Designing a nanobody against a Kineosporia nuclear transport factor 2 family protein

The surface that the nanobody covers on its target, a nuclear transport factor 2 family protein from Kineosporia, brings together helices, strands and loops. Nonpolar side chains lie there alongside prolines and several polar or charged groups. Every structure and every effect on binding described here is computed rather than measured.

Target sequence: MDAFEQTVRRYLALLATGTTAEIIDCFAPGATVEDPAGGPVLTGPAELQKLYGSLESTQRATDLHWLRVGGPCAVFGFSVSAGAHEIDVVEVMTFDAEARITSMRAFWGPDDIMTHSSPTTAEPAPR

Starting nanobody: QVQLQESGGGLVQAGGSLRLSCAASGGTFDNYVIGWFRQAPGKEREFVAASAGAVGMNYYADSVRGRFTISRDNAKNTVYLEMNSLKPEDTAVYYCAATKYFSLFLLLPSGMDFWGQGTQVTVSS

The two are predicted to dock like this:
Amino acid sequence: MDAFEQTVRRYLALLATGTTAEIIDCFAPGATVEDPAGGPVLTGPAELQKLYGSLESTQRATDLHWLRVGGPCAVFGFSVSAGAHEIDVVEVMTFDAEARITSMRAFWGPDDIMTHSSPTTAEPAPR
Amino acid sequence: QVQLQESGGGLVQAGGSLRLSCAASGGTFDNYVIGWFRQAPGKEREFVAASAGAVGMNYYADSVRGRFTISRDNAKNTVYLEMNSLKPEDTAVYYCAATKYFSLFLLLPSGMDFWGQGTQVTVSS
Repeated sequence: MDAFEQTVRRYLALLATGTTAEIIDCFAPGATVEDPAGGPVLTGPAELQKLYGSLESTQRATDLHWLRVGGPCAVFGFSVSAGAHEIDVVEVMTFDAEARITSMRAFWGPDDIMTHSSPTTAEPAPR
Repeated sequence: QVQLQESGGGLVQAGGSLRLSCAASGGTFDNYVIGWFRQAPGKEREFVAASAGAVGMNYYADSVRGRFTISRDNAKNTVYLEMNSLKPEDTAVYYCAATKYFSLFLLLPSGMDFWGQGTQVTVSS
């Protein structure tokens, strides 16, 4: 498995079940985050702690749909579930030589958000 | 210090309308996410709508999409929630909330830095 693909998969696993410190450890020093792209650029441990720390009290899941690696970059589509919400996101990452994330931009908008109605009886899929 | 003050709550019949206001003070809020959460008795606080000033976009929970409209007046540092076609299920305390850290987690109460005191909305059948 490509080292950048390994970092993407580890990041998504940690986003689902990891601690904030473990998520931040995927990033190189001085890494930048735009979430969503076009919004404020976050950098440094304090700002990344604010971003990812909001997840620690919430049941979370991620589902990777597709991934492409090209040079020191990856582009991937995934969904993230947190609380009653699910969001479809596309992210672009760049990496250093140790396969740590040097930048991340997340692409999503209002139409990519789904809110689940909590008390719904779901029927299993047909056999 | 950032302060948020809600107004406009009250009693309304099902199918009716209300307009909530959230006045922000203690700084400039043009780039803040300012939005609305609500809490019905015995339930968790839930996302309703948000205005993301830095990107000029508005976000809605599915349960209110098409019925509620959020708008922003930066000159007054005020965000409005126009609530139409109200249902008894919309009965809750509505809270204004704000953060300067826009992210995909803006839908979570834990993603907000500042909170108002709340305003009661009661929708009778």

Residues are numbered sequentially along each chain, not by an antibody scheme. Each round mutates the template, meaning the best design so far, in the nanobody's binding loops CDR2 or CDR3.

Round 1. What does Y101D/F102M/S103D/G111S, all in CDR3, do to the starting design?

Result: It ranks far lower. In the template, Tyr101 lies against target Leu42, Glu47 and Lys50, Phe102 meets target Pro36 and Trp108, and Ser103 shares a backbone hydrogen bond with target Asp35. The variant cannot be placed reliably. Losing two rings while adding negative charge near acidic target residues may explain this, but no single mutation can be blamed.

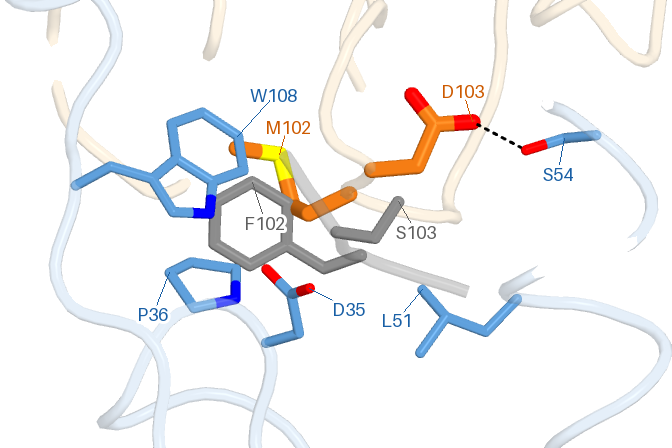
F102M and S103D near target Asp35, Pro36 and Trp108, with old side chains in gray, new ones in orange and target residues in blue. In every panel, a dashed line is a polar contact in that particular model; the text counts only contacts that most of the models share.

Round 2. How does M57R in CDR2 fare?

Result: Predicted binding is essentially unchanged, and the template stays. Arginine rests on target Pro110 as methionine does, probably because both offer a flexible hydrocarbon stretch to the proline ring.

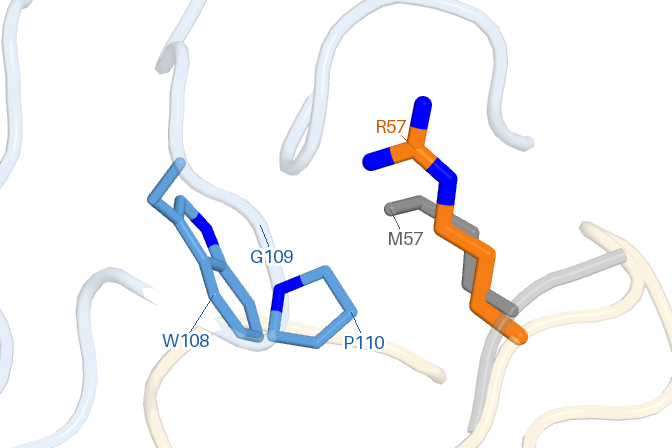
M57R beside target Trp108, Gly109 and Pro110.

Round 3. What follows from enlarging two CDR3 residues with F102W/G111Q?

Result: The pair is predicted to be tolerated, without a gain, and is not kept. Trp102 still meets target Pro36 but leaves target Trp108, while Gln111 hydrogen-bonds to target Ser54. The nanobody shifts, and its Ser103 replaces Phe105 against target Leu51. Gains and losses may cancel.

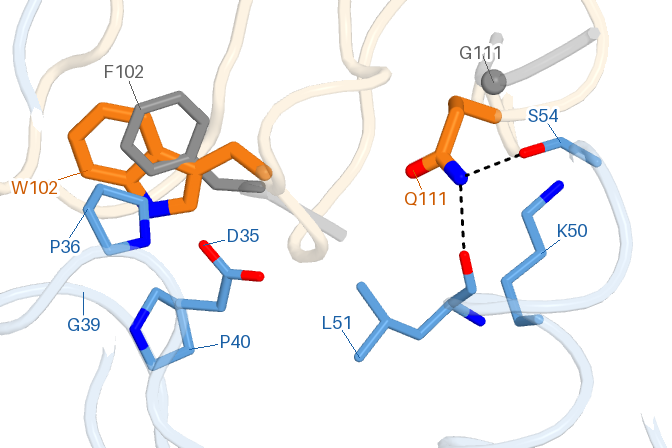
F102W and G111Q with target Pro36, Leu51 and Ser54.

Round 4. How does V55Y/N58F/L104F/L107Q, spanning both loops, compare with the template?

Result: It ranks worse. Val55 and Asn58 only graze the target, whereas Leu104 contacts target Asp35, Ile87 and Trp108, and Leu107 contacts target His85, Ile87 and Ile113. A rigid ring and a polar amide may fit this largely nonpolar patch poorly, though the variant yields no dependable structure to check.

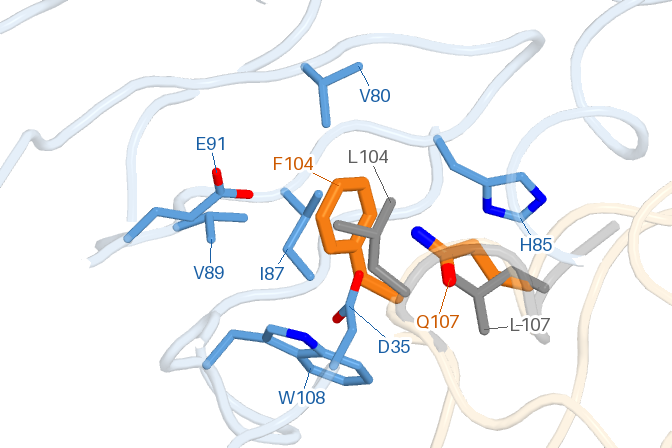
L104F and L107Q among target Asp35, His85, Ile87 and Trp108.

Round 5. What is the effect of Y59D/L104F/L107K/G111S?

Result: Predicted binding is greatly reduced, and the binding geometry is uncertain. Tyr59 in CDR2 normally spreads over target Trp108, Gly109, Pro110 and Ile113. Replacing it and Leu107 with charged residues plausibly sacrifices nonpolar packing, although the other two mutations could contribute.

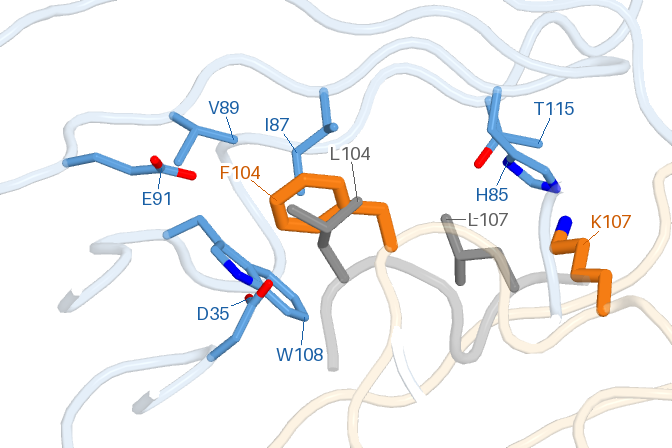
L104F and L107K near target His85, Ile87, Val89 and Trp108.

Round 6. Where does M57I/N58I/F102L/S103L, with four branched aliphatic replacements, rank?

Result: It ranks lower, with no trustworthy placement on the target. The set disturbs Met57 on target Pro110, removes the Phe102 ring and enlarges Ser103 beside target Asp35. Shape may matter more here than added hydrophobicity.

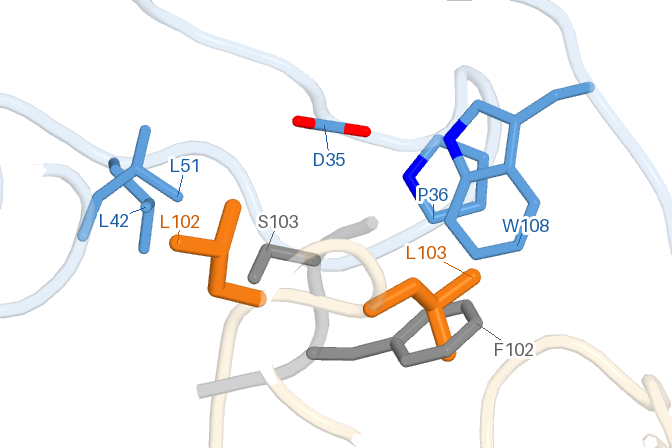
F102L and S103L, overlaid on the template's pose, near target Asp35, Pro36 and Trp108.

Round 7. What does V55L/L107I/P109T/G111T do across the two loops?

Result: The variant ranks higher and becomes the template. Leu55 reaches target Pro36. Ile107 gives up target His85, including a backbone hydrogen bond, but keeps target Ile87 and Ile113 and adds Trp108. Where Pro109 has no lasting contact, Thr109 hydrogen-bonds to target Ser54 and touches target Thr58. Thr111 also leans on that serine.

Elsewhere, Leu108 gains target Val80, Ser81 and His85, while Ala54 leaves target Pro40 and Ser110 leaves target Ser54. Broader packing on the strands and the new threonine bond may outweigh the losses, but the credit belongs to the whole set.

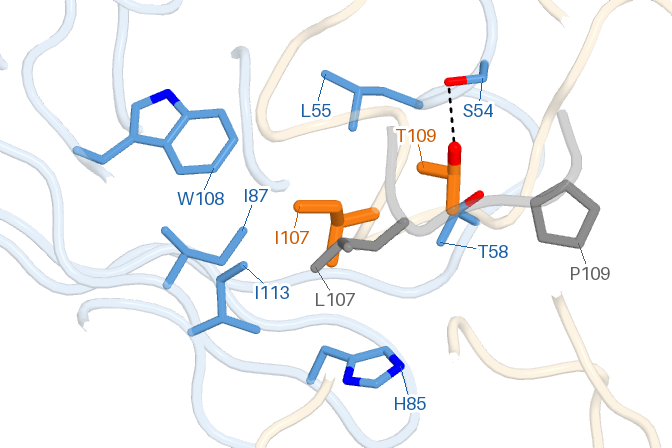
L107I and P109T with target Ser54, Thr58, Ile87, Trp108 and Ile113.

Round 8. How does this template respond to I107Y/T109S?

Result: The pair is predicted to destabilize the complex. Tyr107 hydrogen-bonds to the backbone of target Val80 and lies on target His85 and Ile87, but loses target Trp108 and Ile113. Ser109 makes no lasting contact despite retaining a hydroxyl, so threonine's methyl may help to position that group. Among neighbouring changes, Leu108 trades target Val80 and Ser81 for Thr58, and Ser110 regains its bond to target Ser54. The new contacts apparently fail to compensate.

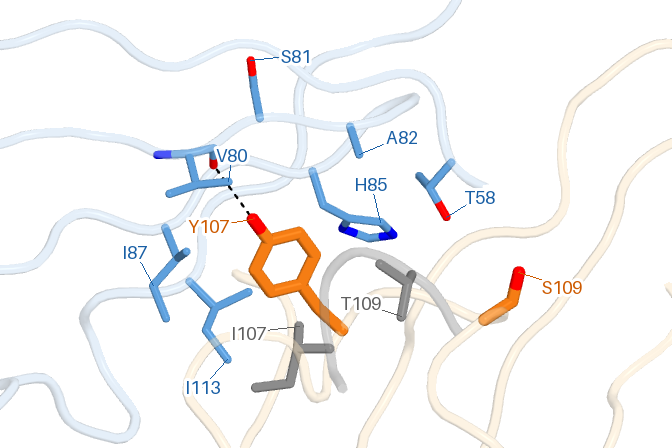
I107Y and T109S near target Thr58, Val80, His85 and Ile87.

Round 9. What happens with F102A alone?

Result: It is predicted to be severely damaging, leaving no reliable arrangement of the complex. A methyl group presumably cannot cover target Pro36 and Trp108 as the phenyl ring does. Because the mutation stands alone, it points directly to the importance of this side chain.

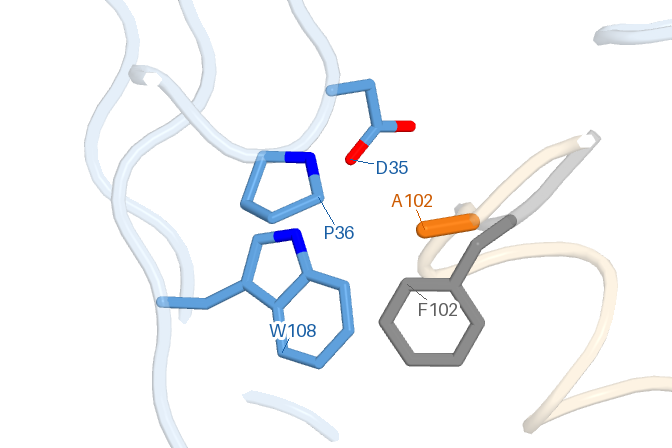
F102A beside target Asp35, Pro36 and Trp108.

Round 10. What comes of N58H/S103K/L104T/L108E?

Result: The design ranks far worse, and its contacts cannot be assigned. In the template, Leu104 touches target Val80, Val89 and Trp108, and Leu108 covers target Val80, Ser81, Ala82, His85 and Ile87. A short polar residue and a carboxylate probably suit these surfaces poorly. Any attraction between Lys103 and target Asp35 does not rescue the set.

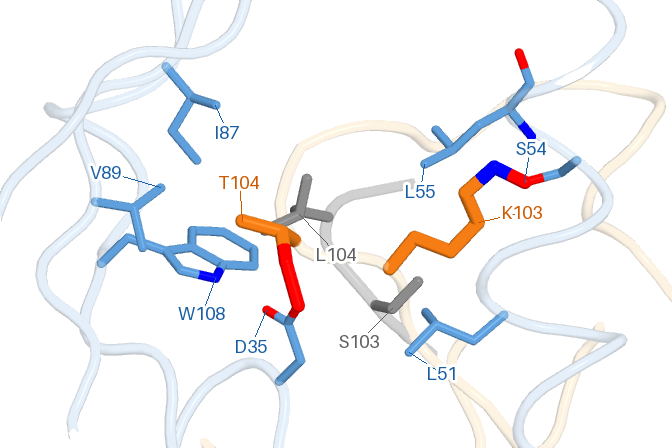
L104T and S103K among target Asp35, Leu51, Val89 and Trp108.

Round 11. Does Y101H in CDR3 alter the ranking?

Result: It ranks about level, so tyrosine stays. The smaller histidine keeps target Lys50 and loses target Leu42, suggesting that the leucine contact contributes little.

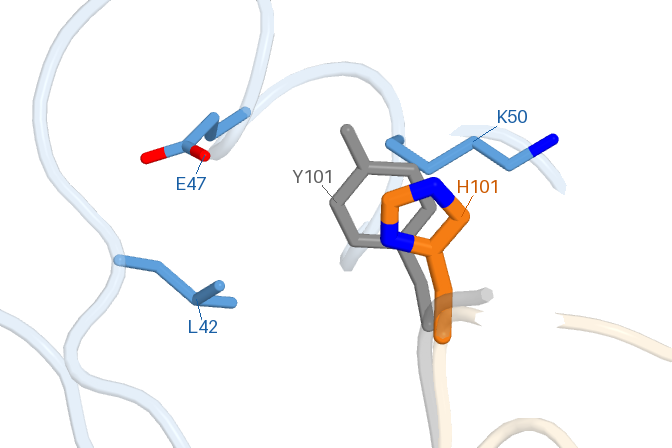
Y101H with target Leu42, Glu47 and Lys50.

Round 12. How does L104M in CDR3 fare?

Result: Predicted binding is improved, and the mutation is carried forward. Met104 keeps the backbone hydrogen bond to target Asp35 and the packing on target Asp35, Val89 and Trp108, while dropping target Val80. The contacts alone do not explain the gain; an unbranched, flexible chain may fit with less strain.

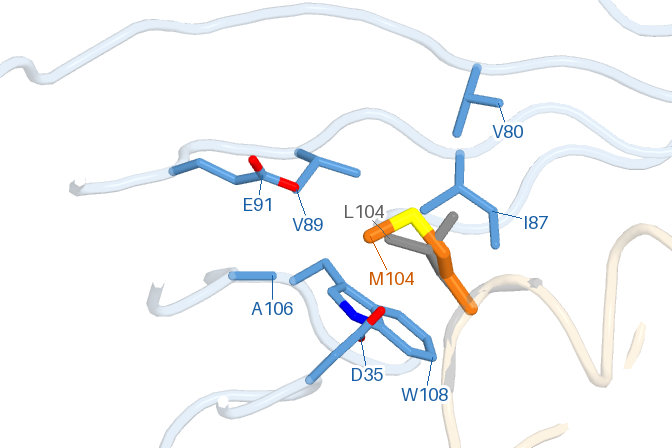
L104M amid target Asp35, Val80, Val89 and Trp108.

Round 13. What does shrinking two CDR3 residues with L106S/T111G do?

Result: The pair is predicted to be strongly advantageous and enters the template. Neither Leu106 nor Ser106 holds a steady target contact, and the restored Gly111 only brushes target Ser54. Framework Phe47 gains a backbone hydrogen bond to target His85, while Leu55 loses target Gly39 and Phe102 loses target Pro36. These small changes do not account for so large an effect. The loop may settle more easily, but the two contributions cannot be separated.

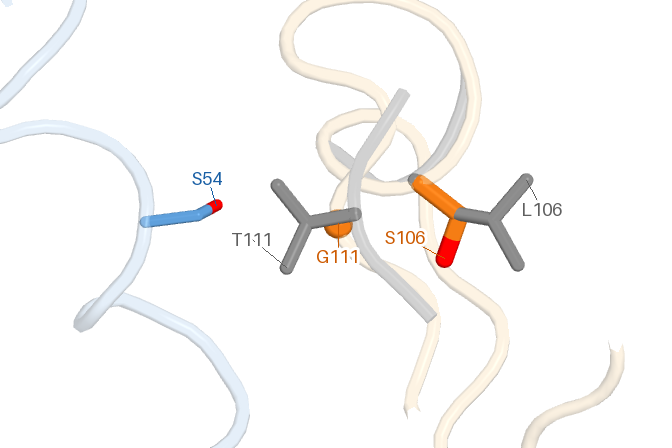
T111G and L106S with target Ser54.

Round 14. What is the effect of A54K/Y101H, one mutation in each loop?

Result: Predicted binding is about unchanged, and neither is kept. The nanobody's Lys54, like the alanine before it, finds no steady partner. His101 loses target Leu42 and hydrogen-bonds to target Lys50, with no evident net benefit.

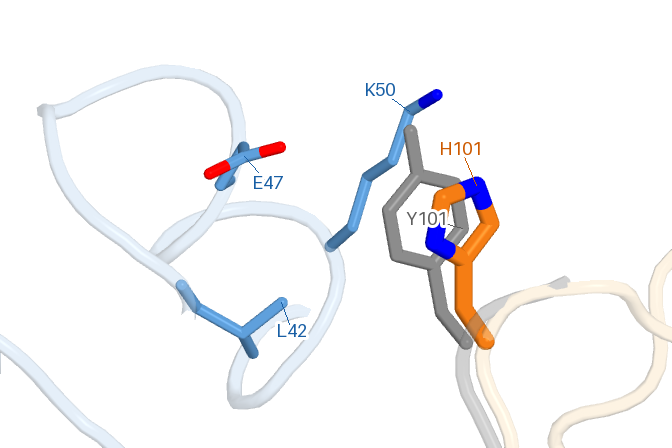
Y101H near target Leu42, Glu47 and Lys50.

Round 15. How does Y101H behave by itself in the current template?

Result: It is predicted to be tolerated, and the template stands. This time His101 merely grazes target Leu42 and loses target Lys50. That the ranking holds suggests these particular contacts are dispensable.

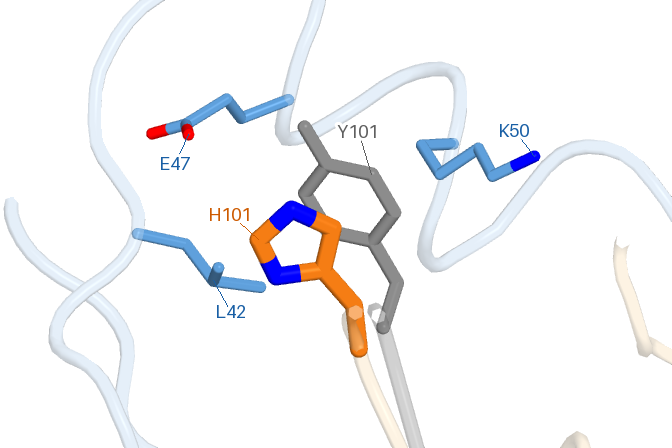
Y101H alongside target Leu42, Glu47 and Lys50.

Round 16. What do two added charges, M57R/T99D, bring?

Result: The variant ranks about the same and is not adopted. Arg57 again rests on target Pro110. In CDR3, Asp99 forms a salt bridge with target Lys50, where threonine has no steady contact. Tyr101 also gains a hydrogen bond to target Glu47, and Thr109 touches target Leu55. The cost of removing water from the polar groups may offset their pairing.

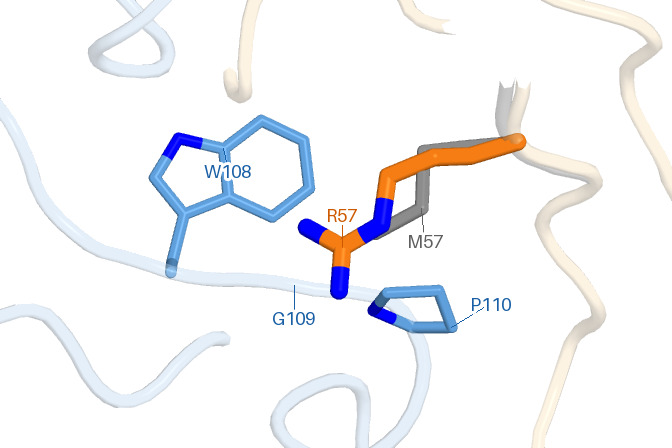
M57R next to target Trp108, Gly109 and Pro110.

Round 17. Where does Y101R/S103W/M104F/F105A in CDR3 rank?

Result: It ranks far lower, and no credible binding mode emerges. The set puts bulky rings at two positions next to target Asp35 and removes the Phe105 ring from target Leu51, Tyr52 and Leu55. Crowding in one place and a gap in another are plausible causes.

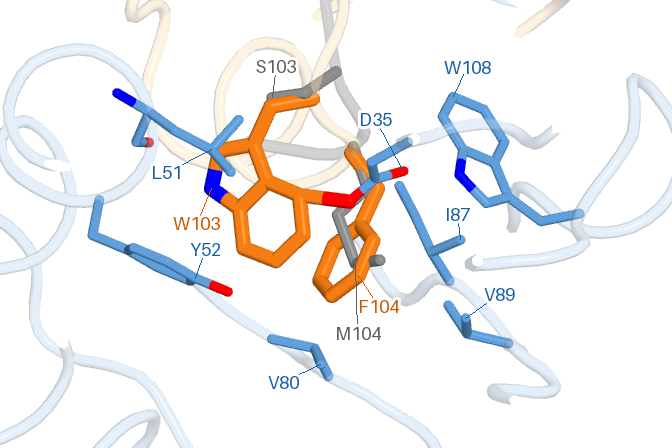
M104F and S103W among target Asp35, Leu51, Tyr52 and Trp108.

Round 18. What does F105G do on its own?

Result: Predicted binding is reduced. Glycine abandons the helical patch of target Leu51, Tyr52 and Leu55 and scarcely reaches target Ser54. Met104 also loses its backbone hydrogen bond to target Asp35, so the ring may brace the loop as well as bury surface. New contacts of Met104 with target Ile87 and Thr109 with target Leu55 do not make up the difference.

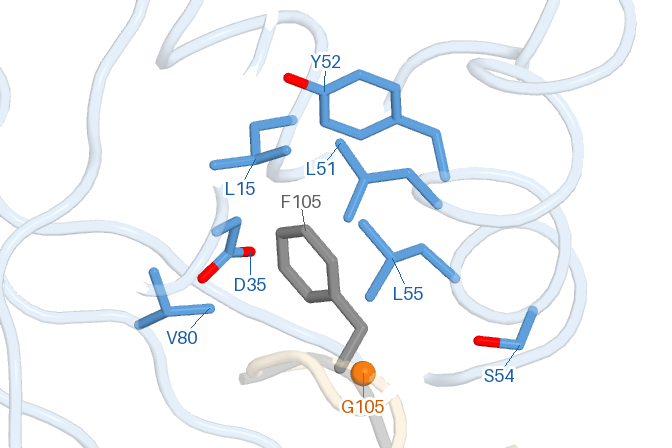
F105G near target Leu51, Tyr52, Ser54 and Leu55.

The best design is the template from round 13, which carries V55L/L104M/L106S/L107I/P109T. It ranks far higher than the start, and its interface is predicted with confidence.

Final nanobody: QVQLQESGGGLVQAGGSLRLSCAASGGTFDNYVIGWFRQAPGKEREFVAASAGALGMNYYADSVRGRFTISRDNAKNTVYLEMNSLKPEDTAVYYCAATKYFSMFSILTSGMDFWGQGTQVTVSS

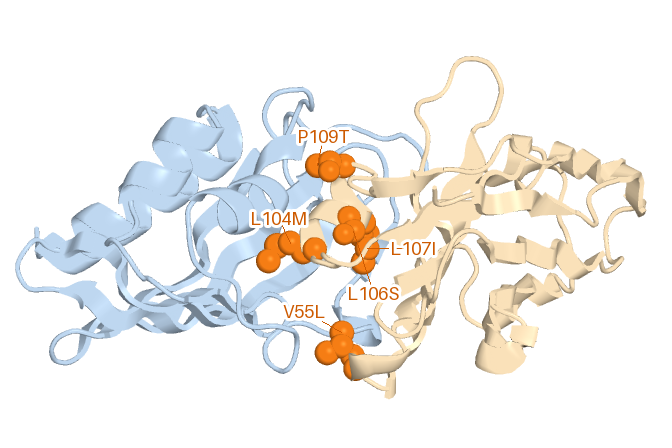
The final complex, with the target in pale blue, the nanobody in pale orange and side chains that differ from the start as orange spheres.

Against this target, the predictions favor a CDR3 with well-shaped nonpolar side chains. The clearest evidence supports an aromatic ring at 102 near target Trp108, phenylalanine at 105 on the target helix, and methionine over leucine at 104, its backbone bonded to target Asp35. Combined mutations support Ile107 and Leu108 around target Ile87, Thr109 at target Ser54, and small residues at 106 and 111. In CDR2, Tyr59 covers the target from Trp108 to Pro110 and Leu55 meets target Pro36. The framework completes the modelled interface, with Phe47 on target His85, Asp62 on target Met114 and Thr115, and Arg65 paired with target Asp111.

The nanobody tolerates arginine at 57, aspartate at 99 and histidine at 101, but they bring no predicted gain. The predictions disfavor stripping the rings from 102 or 105, as well as combinations that put charged residues at 59, 107 or 108, larger residues at 103, or phenylalanine at 104.